Interviewer: The target is an IclR-ED domain-containing protein from Alphaproteobacteria: MSVLDGPDVLFIAARNSPQPLGVSFKPGTRMPACCMASGRALLASLSNEEVCRLYPSEELPQLTKDHPKHRSELLKILNEARRDGYSKEIKGTRPHMCSYGALVATPSGRAIAGVAITMYEGDLTPPVERAAIASIKELARSLSQFGDLLS

The starting minibinder is: MKEKLRVDADVTVDDDDDDDIDIEFRVTAIDPDGKTLTITIRLRIDKDGKITITLRASFADDDDPVINFVVSIAFLVN

In silico complex, binder last:
């Protein structure tokens, strides 16, 4: 048994809406960081040089069809997340799920956690998408005010 | 004339329990088209550092469809 190439995210808390999506991010679950909106938000807080140290190979971990296959694709995704102030991830398998992530950091700027909201792509009208993005960014900003407590 | 999405956030902290902290985030996003999405997240942090999350989401109009979602928090690990 060995650690996968590159870092993971470790989920520490997750909650469904009252009617759940049918997927679980149970506390204690690990997923490759490059494949999760929360992980992408965390990776986007790093420089490209730091990301390349975490992913020394151009080929990324073999996850099926949904994920960037190459580090260069990941860096492009992270640059978009830095520009936009949130990360985005869309699963290719049915049902297609879309996630938006945002960074929780201490007031000094030290990254603590990624938060994400996940929903079916089919529910994402423009108003719903705008509200989801605004909400996850504000949740991250609000949690960052308590960053020392959370660390 | 371009309208902007307005986001209001209300944060309350309740530490009346000696060892537990309750933090409630209520985030309301108001689209210029009049659709309102409210997400309420309550975090309880016990003395052992265990985090419990309660989530609610609604549109202002009961006729809006229920949106199924998950909110999650994760750390970066090696």
């Amino acid at each position: 048994m060995s650690v996968l190439d590159g870092p993971d995210v470790l989920f520490i808390a997750a909650r469904n809406s009252p009617q759940p999506l049918g997927v679980s991010f149970k506390p204690g679950t690990r997923m490759p960081a490059c494949c999760m909106a929360s992980g992408r938000a965390l990776l986007a807080s790093l420089s490209n040089e730091e990301v390349c140290r975490l992913y020394p190979s151009e080929e990324l971990p073999q996850l099926t069809k949904d994920h960037p296959k190459h580090r260069s694709e990941l860096l492009k995704i992270l640059n978009e997340a830095r520009r936009d102030g949130y990360s985005k991830e869309i699963k290719g398998t049915r049902p297609h799920m879309c996630s938006y992530g945002a960074l929780v950091a201490t007031p000094s700027g030290r990254a603590i956690a990624g938060v994400a909201i996940t929903m079916y792509e089919g529910d994402l009208t423009p108003p719903v998408e705008r509200a989801a993005i605004a909400s996850i960014k504000e949740l991250a900003r609000s949690l960052s005010q308590f960053g020392d407590l959370l660390s | 004339m371009k309208e902007k999405l307005r986001v209001d956030a209300d944060v309350t902290v309740d530490d009346d329990d000696d060892d537990d902290i309750d933090i409630e985030f209520r985030v309301t996003a108001i689209d210029p088209d009049g659709k309102t999405l409210t997400i309420t997240i309550r975090l309880r942090i016990d003395k052992d550092g265990k985090i419990t999350i309660t989530l609610r989401a609604s549109f202002a109009d009961d006729d809006d469809p229920v949106i199924n979602f998950v909110v999650s928090i994760a750390f970066l690990v090696n």

Designer: Every structure and binding outcome here is predicted, not measured.

Interviewer: What happens with the binder mutations T54→D/F69→M/L76→I/V77→P? On the target, T54 grazes R15, F69 meets S17, I117 and M119, L76 touches P7 and L42, and V77 contacts D8 and L10.

Designer: The modelled interaction gets stronger, and this design becomes the parent. The binder shifts: M69 keeps target I117 and M119, while I76 reaches target A111 and I112, pairing backbones with the latter. D54 and P77 make no lasting contact. No single mutation can take the credit.

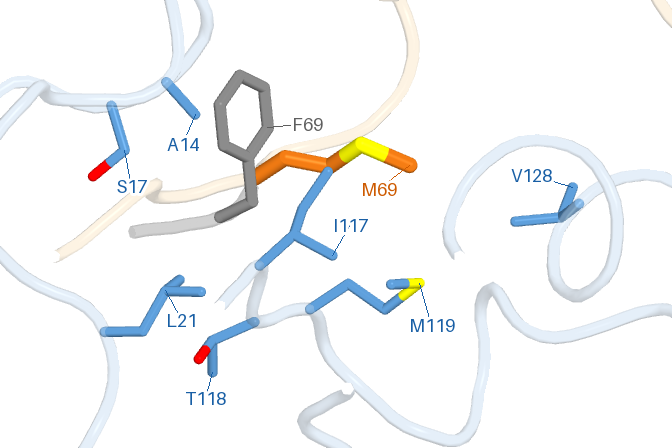
F69→M near target S17, I117 and M119, with the old side chain gray, the new one orange and target residues blue. In every panel, a dashed line is a polar contact in that particular model; the text counts only contacts that most of the models share.

Interviewer: And S72→I? The serine pairs backbones with target A116.

Designer: It is predicted to be neutral, so the parent stays. Isoleucine keeps the pairing and touches target F11 and F25, without evident benefit.

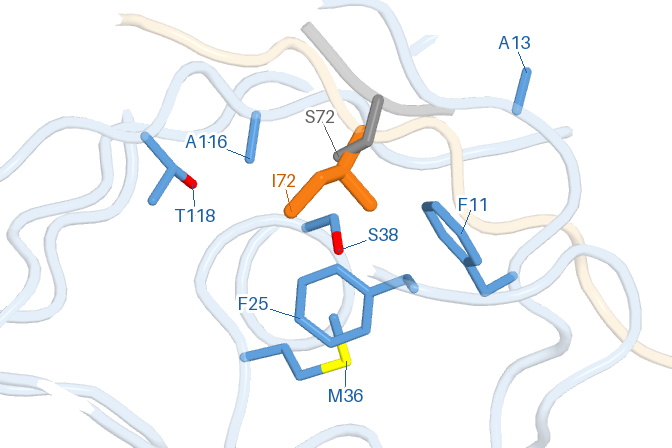
S72→I near target F11, F25 and A116.

Interviewer: What about R56→F, where arginine has no lasting target contact?

Designer: The modelled interaction is about the same, and arginine stays. Phenylalanine reaches target P18, perhaps too peripheral a contact to matter.

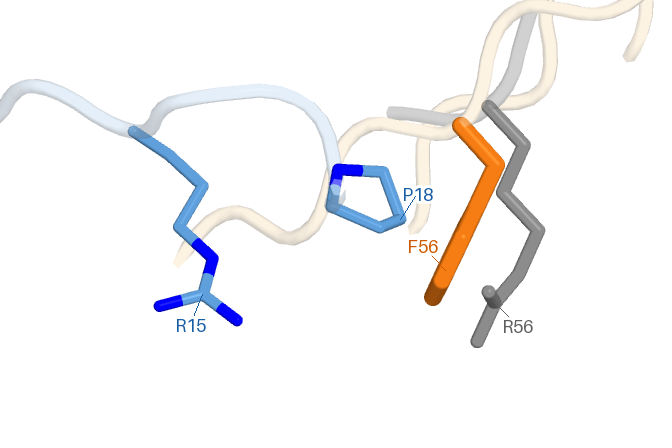
R56→F near target R15 and P18.

Interviewer: V27 rests against the target helix at A131, A134 and S135. What does V27→S do?

Designer: It is predicted to impair binding and is dropped. Serine hydrogen-bonds to target S135 but loses both alanines, suggesting that nonpolar coverage is worth more here.

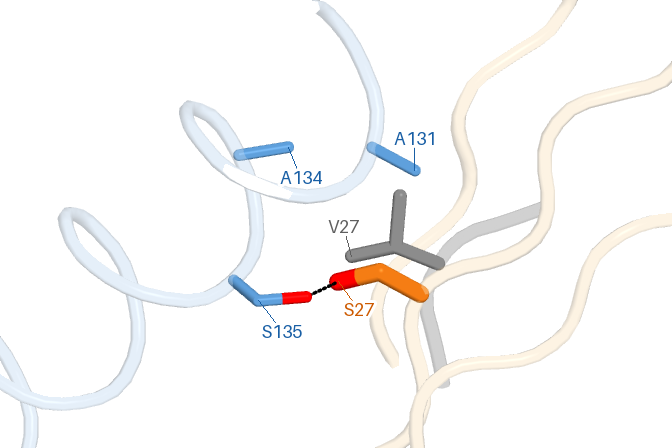
V27→S near target A131, A134 and S135.

Interviewer: How about S72→F, at the backbone pairing with target A116?

Designer: By the model, binding is about as likely, so serine stays. The ring adds contacts with target F11, F25 and T118, but the preserved backbone bond probably matters more.

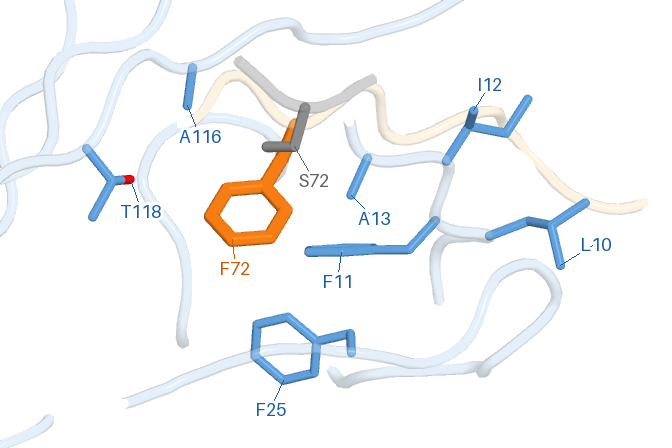
S72→F near target F11, F25 and T118.

Interviewer: Take L37→K/R56→Q/I67→L/I73→M. L37 touches target V128, R56 has no steady partner, I67 meets target D123 and V128, and I73 contacts target L10 and V115.

Designer: The modelled interaction gets much weaker, and the parent stands. L67 keeps its partners, Q56 stays free, and M73 pairs with target I12 and A13. K37 loses target V128, only skimming P127 and A131. A charge in that nonpolar spot may be responsible, but its effect isn't isolated.

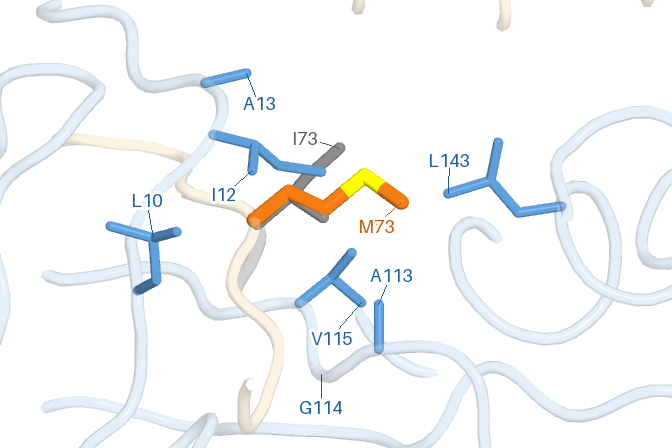
I73→M near target L10, I12, A13 and V115.

Interviewer: I39 sits against target A131. How does I39→Y fare?

Designer: It is predicted to be deleterious and isn't kept. Tyrosine hydrogen-bonds to target S135, but binder V27 loses target A131 and A134. The ring may be too bulky to fit beside the helix.

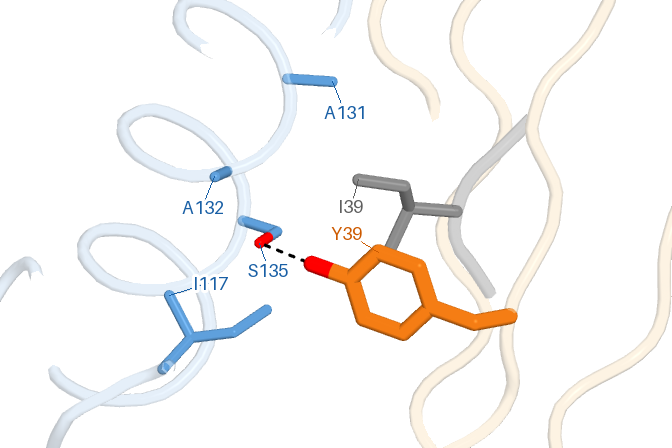
I39→Y near target A131, A132 and S135.

Interviewer: And V70→Q? Valine touches target F11 and L21 and pairs backbones with T118.

Designer: This design is more likely to bind, by the model, and becomes the parent. Glutamine keeps target L21 and T118 and trades F11 for A13 and R15. Its length and polar tip may suit the start of that target loop.

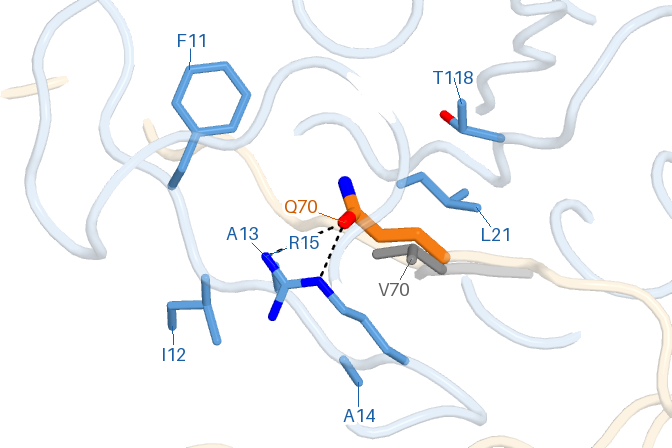
V70→Q near target A13, R15, L21 and T118.

Interviewer: L55 only brushes target A14, R15 and N16. What about L55→A?

Designer: The modelled interaction gets weaker, so leucine stays. Alanine just grazes target N16, and contacts along the target helix rearrange. Leucine's bulk may help seat the binder's sheet, though its direct contacts explain little.

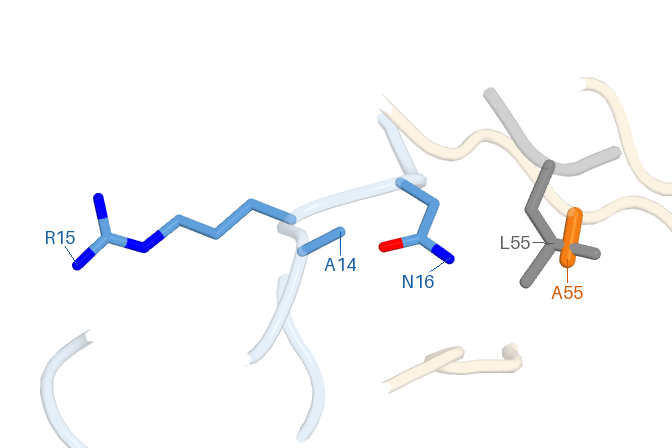
L55→A near target A14, R15 and N16.

Interviewer: What does I39→E do, where isoleucine meets target A131?

Designer: It is predicted to impair binding severely and is discarded. Glutamate hardly reaches target S135, and burying its charge is probably costly. With the tyrosine result, this suggests a need for a medium-sized nonpolar side chain.

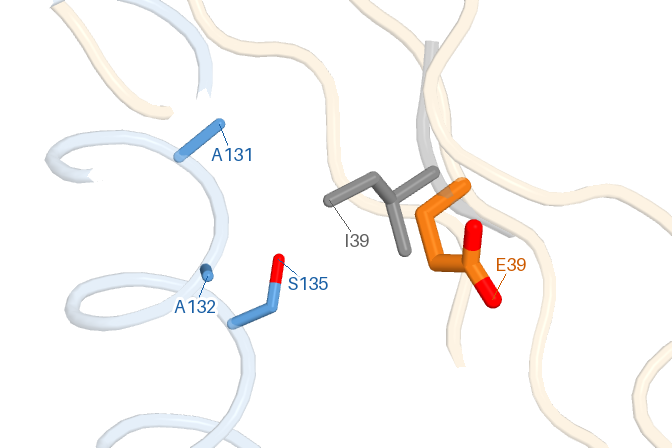
I39→E near target A131, A132 and S135.

Interviewer: Consider L43→F/I45→Y/M69→L/Q70→Y. On the target, L43 touches L139, S142 and L143; I45 meets F146, L149 and L150; M69 covers I117 and M119; and Q70 reaches A13, R15 and L21.

Designer: Together they are predicted to be neutral, leaving the parent in place. Each side chain loses partners, while binder I21 gains target L149 and L150, and binder I23 gains target S142. Those changes may offset one another.

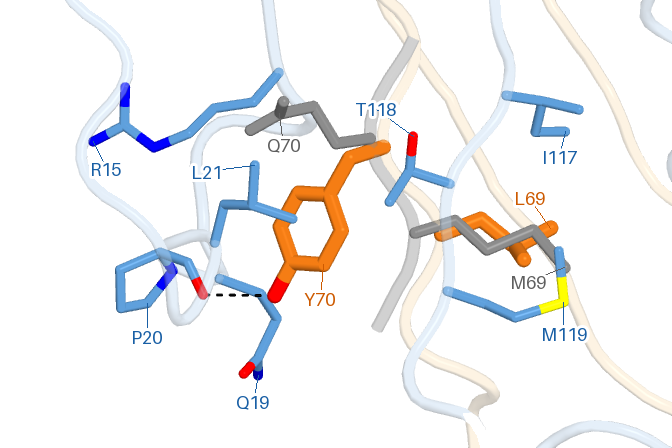
Q70→Y/M69→L near target R15, L21, T118 and M119.

Interviewer: And A29→V/L55→H/I67→T/S72→M? On the target, A29 touches P127, L55 brushes A14 through N16, I67 rests on D123 and V128, and S72 meets F11 and A116.

Designer: By the model, this design is far less likely to bind, and it is dropped. The binder can't be placed reliably, so contacts offer no explanation.

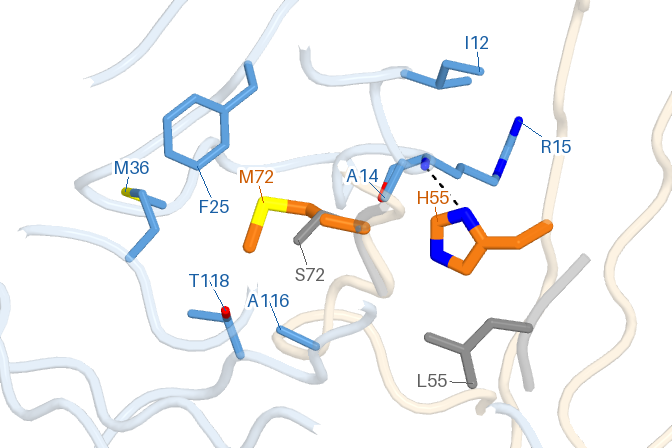
S72→M/L55→H with target A14, R15, F25 and A116.

Interviewer: What about V27→A, where valine covers target A131, A134 and S135?

Designer: It is predicted to be strongly deleterious, so valine stays. Alanine retains only a glancing contact with target S135. As with serine, the smaller side chain seems unable to fill the space against the helix.

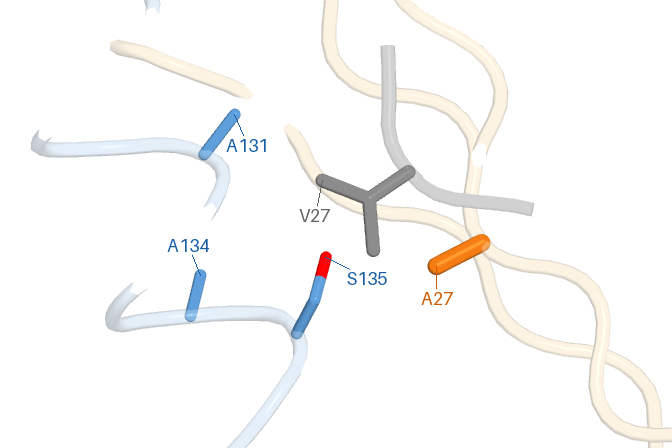
V27→A near target A131, A134 and S135.

Interviewer: S72 touches target F11 and pairs with A116. How does S72→R do?

Designer: The modelled interaction hardly changes, and the parent stands. Arginine keeps both contacts and adds target F25. Tolerance of such different side chains suggests this position works mainly through its backbone.

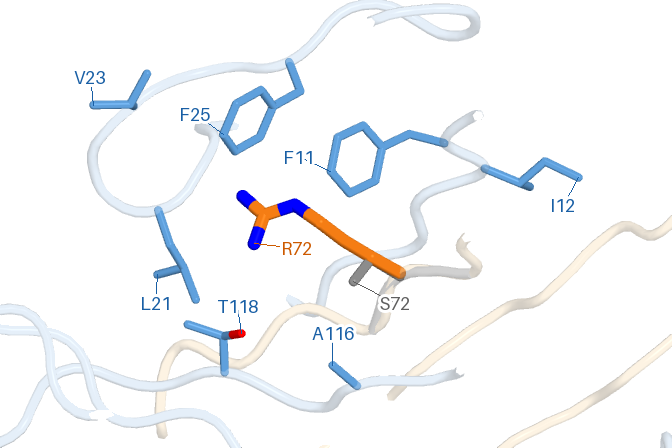
S72→R near target F11, F25 and A116.

Interviewer: And L55→S, replacing the leucine that skims target A14 through N16?

Designer: The design is less likely to bind, by the model, and isn't kept. Serine gains hydrogen bonds with target N16 and S17, but like alanine, it may lack the bulk to support the sheet's placement.

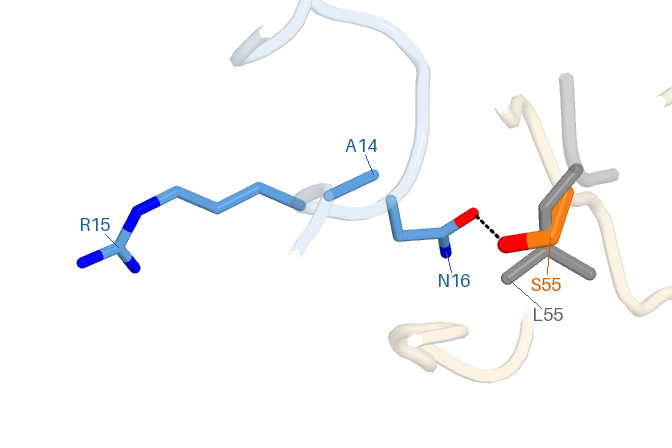
L55→S near target A14, R15 and N16.

Interviewer: What of L37→G/I45→F/I76→L/P77→D? On the target, L37 touches V128; I45 meets F146, L149 and L150; I76 contacts L42, A111 and I112; and P77 rests on D8.

Designer: The set is predicted to impair binding greatly and is discarded. D77 forms a salt bridge with target R30, but G37 loses contact, F45 gives up target F146 and L149, and L76 leaves target A111 and I112. Lost nonpolar packing plausibly outweighs the bridge, though no one mutation can be blamed.

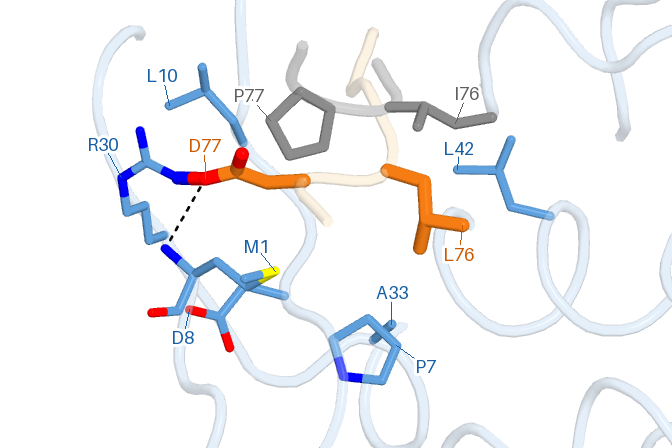
I76→L/P77→D near target P7, D8, R30 and L42.

Interviewer: E3 forms a salt bridge with target R130. What happens with E3→D?

Designer: It is predicted to be neutral, and glutamate stays. Aspartate preserves the bridge, so either acid seems to serve.

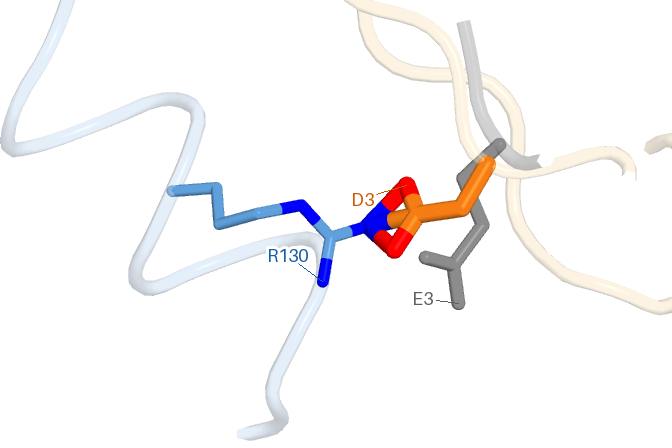
E3→D near target R130.

Interviewer: How about M69→Y? Methionine lies against target I117 and M119, with a backbone hydrogen bond to N16.

Designer: The modelled interaction gets far weaker, so methionine stays. Tyrosine leaves target I117 and M119 for the loop at N16 and S17, and the binder shifts. Its rigid, polar-tipped ring probably fits that nonpolar patch poorly.

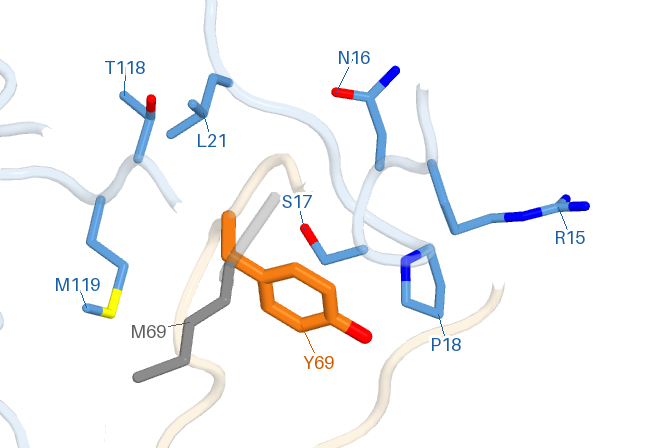
M69→Y near target N16, S17 and M119.

Interviewer: And L43→Y, where leucine touches target L139, S142 and L143?

Designer: It is predicted to be beneficial and is carried forward. Tyrosine keeps those partners, adds target F146, and hydrogen-bonds to the side chain and backbone of target S142. The hydroxyl may anchor the ring, although phenylalanine appears here only with other mutations, preventing a clean comparison.

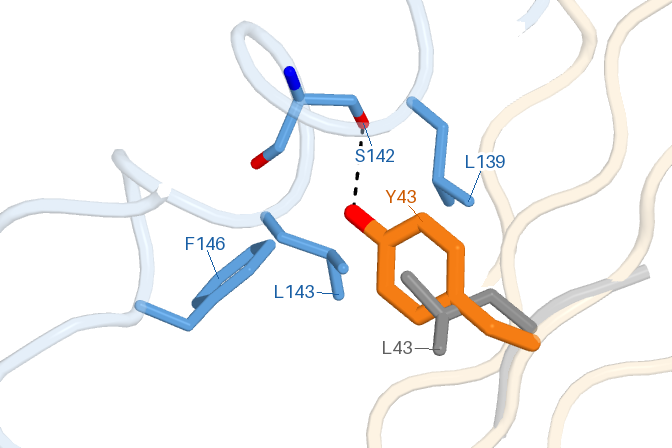
L43→Y near target L139, S142, L143 and F146.

Interviewer: Which design is best overall?

Designer: The one carrying L43→Y/T54→D/F69→M/V70→Q/L76→I/V77→P, which by the model is far more likely to bind than the start: MKEKLRVDADVTVDDDDDDDIDIEFRVTAIDPDGKTLTITIRYRIDKDGKITIDLRASFADDDDPVINMQVSIAFIPN

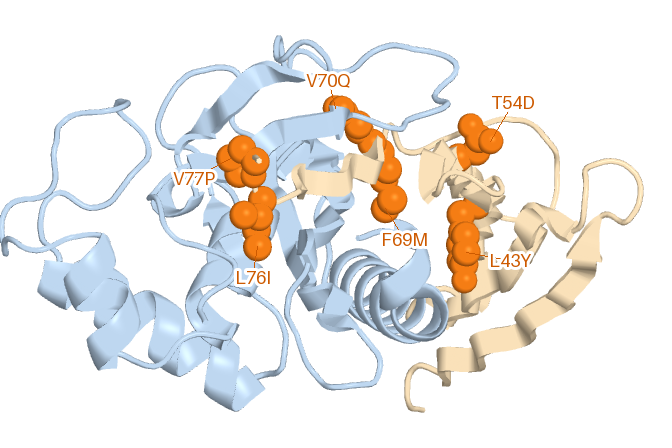
The final complex, with the target pale blue, the binder pale orange and side chains that differ from the start as orange spheres.

Interviewer: What does this target want from a binder?

Designer: The predictions favor a strand, binder residues 70 to 75, that pairs backbones with target L10, I12 and A14 on one side and G114, A116 and T118 on the other. They favor flexible, nonpolar methionine at binder position 69 and glutamine at 70, while 72 accepts varied side chains.

They also favor a largely nonpolar sheet against the target helix. Branched V27 and I39 on the binder cover the small residues around target S135, binder Y43 combines packing with hydrogen bonds at target S142, and binder I21, I23 and I45 gather around target F146. Binder L55 is worth keeping, and possibly L37, though that evidence comes only from combined mutations.

Avoid shrinking binder positions 27 or 55, putting an acid or a large ring at 39, or placing tyrosine at 69. In these predictions, a new hydrogen bond or salt bridge tends not to repay lost nonpolar packing.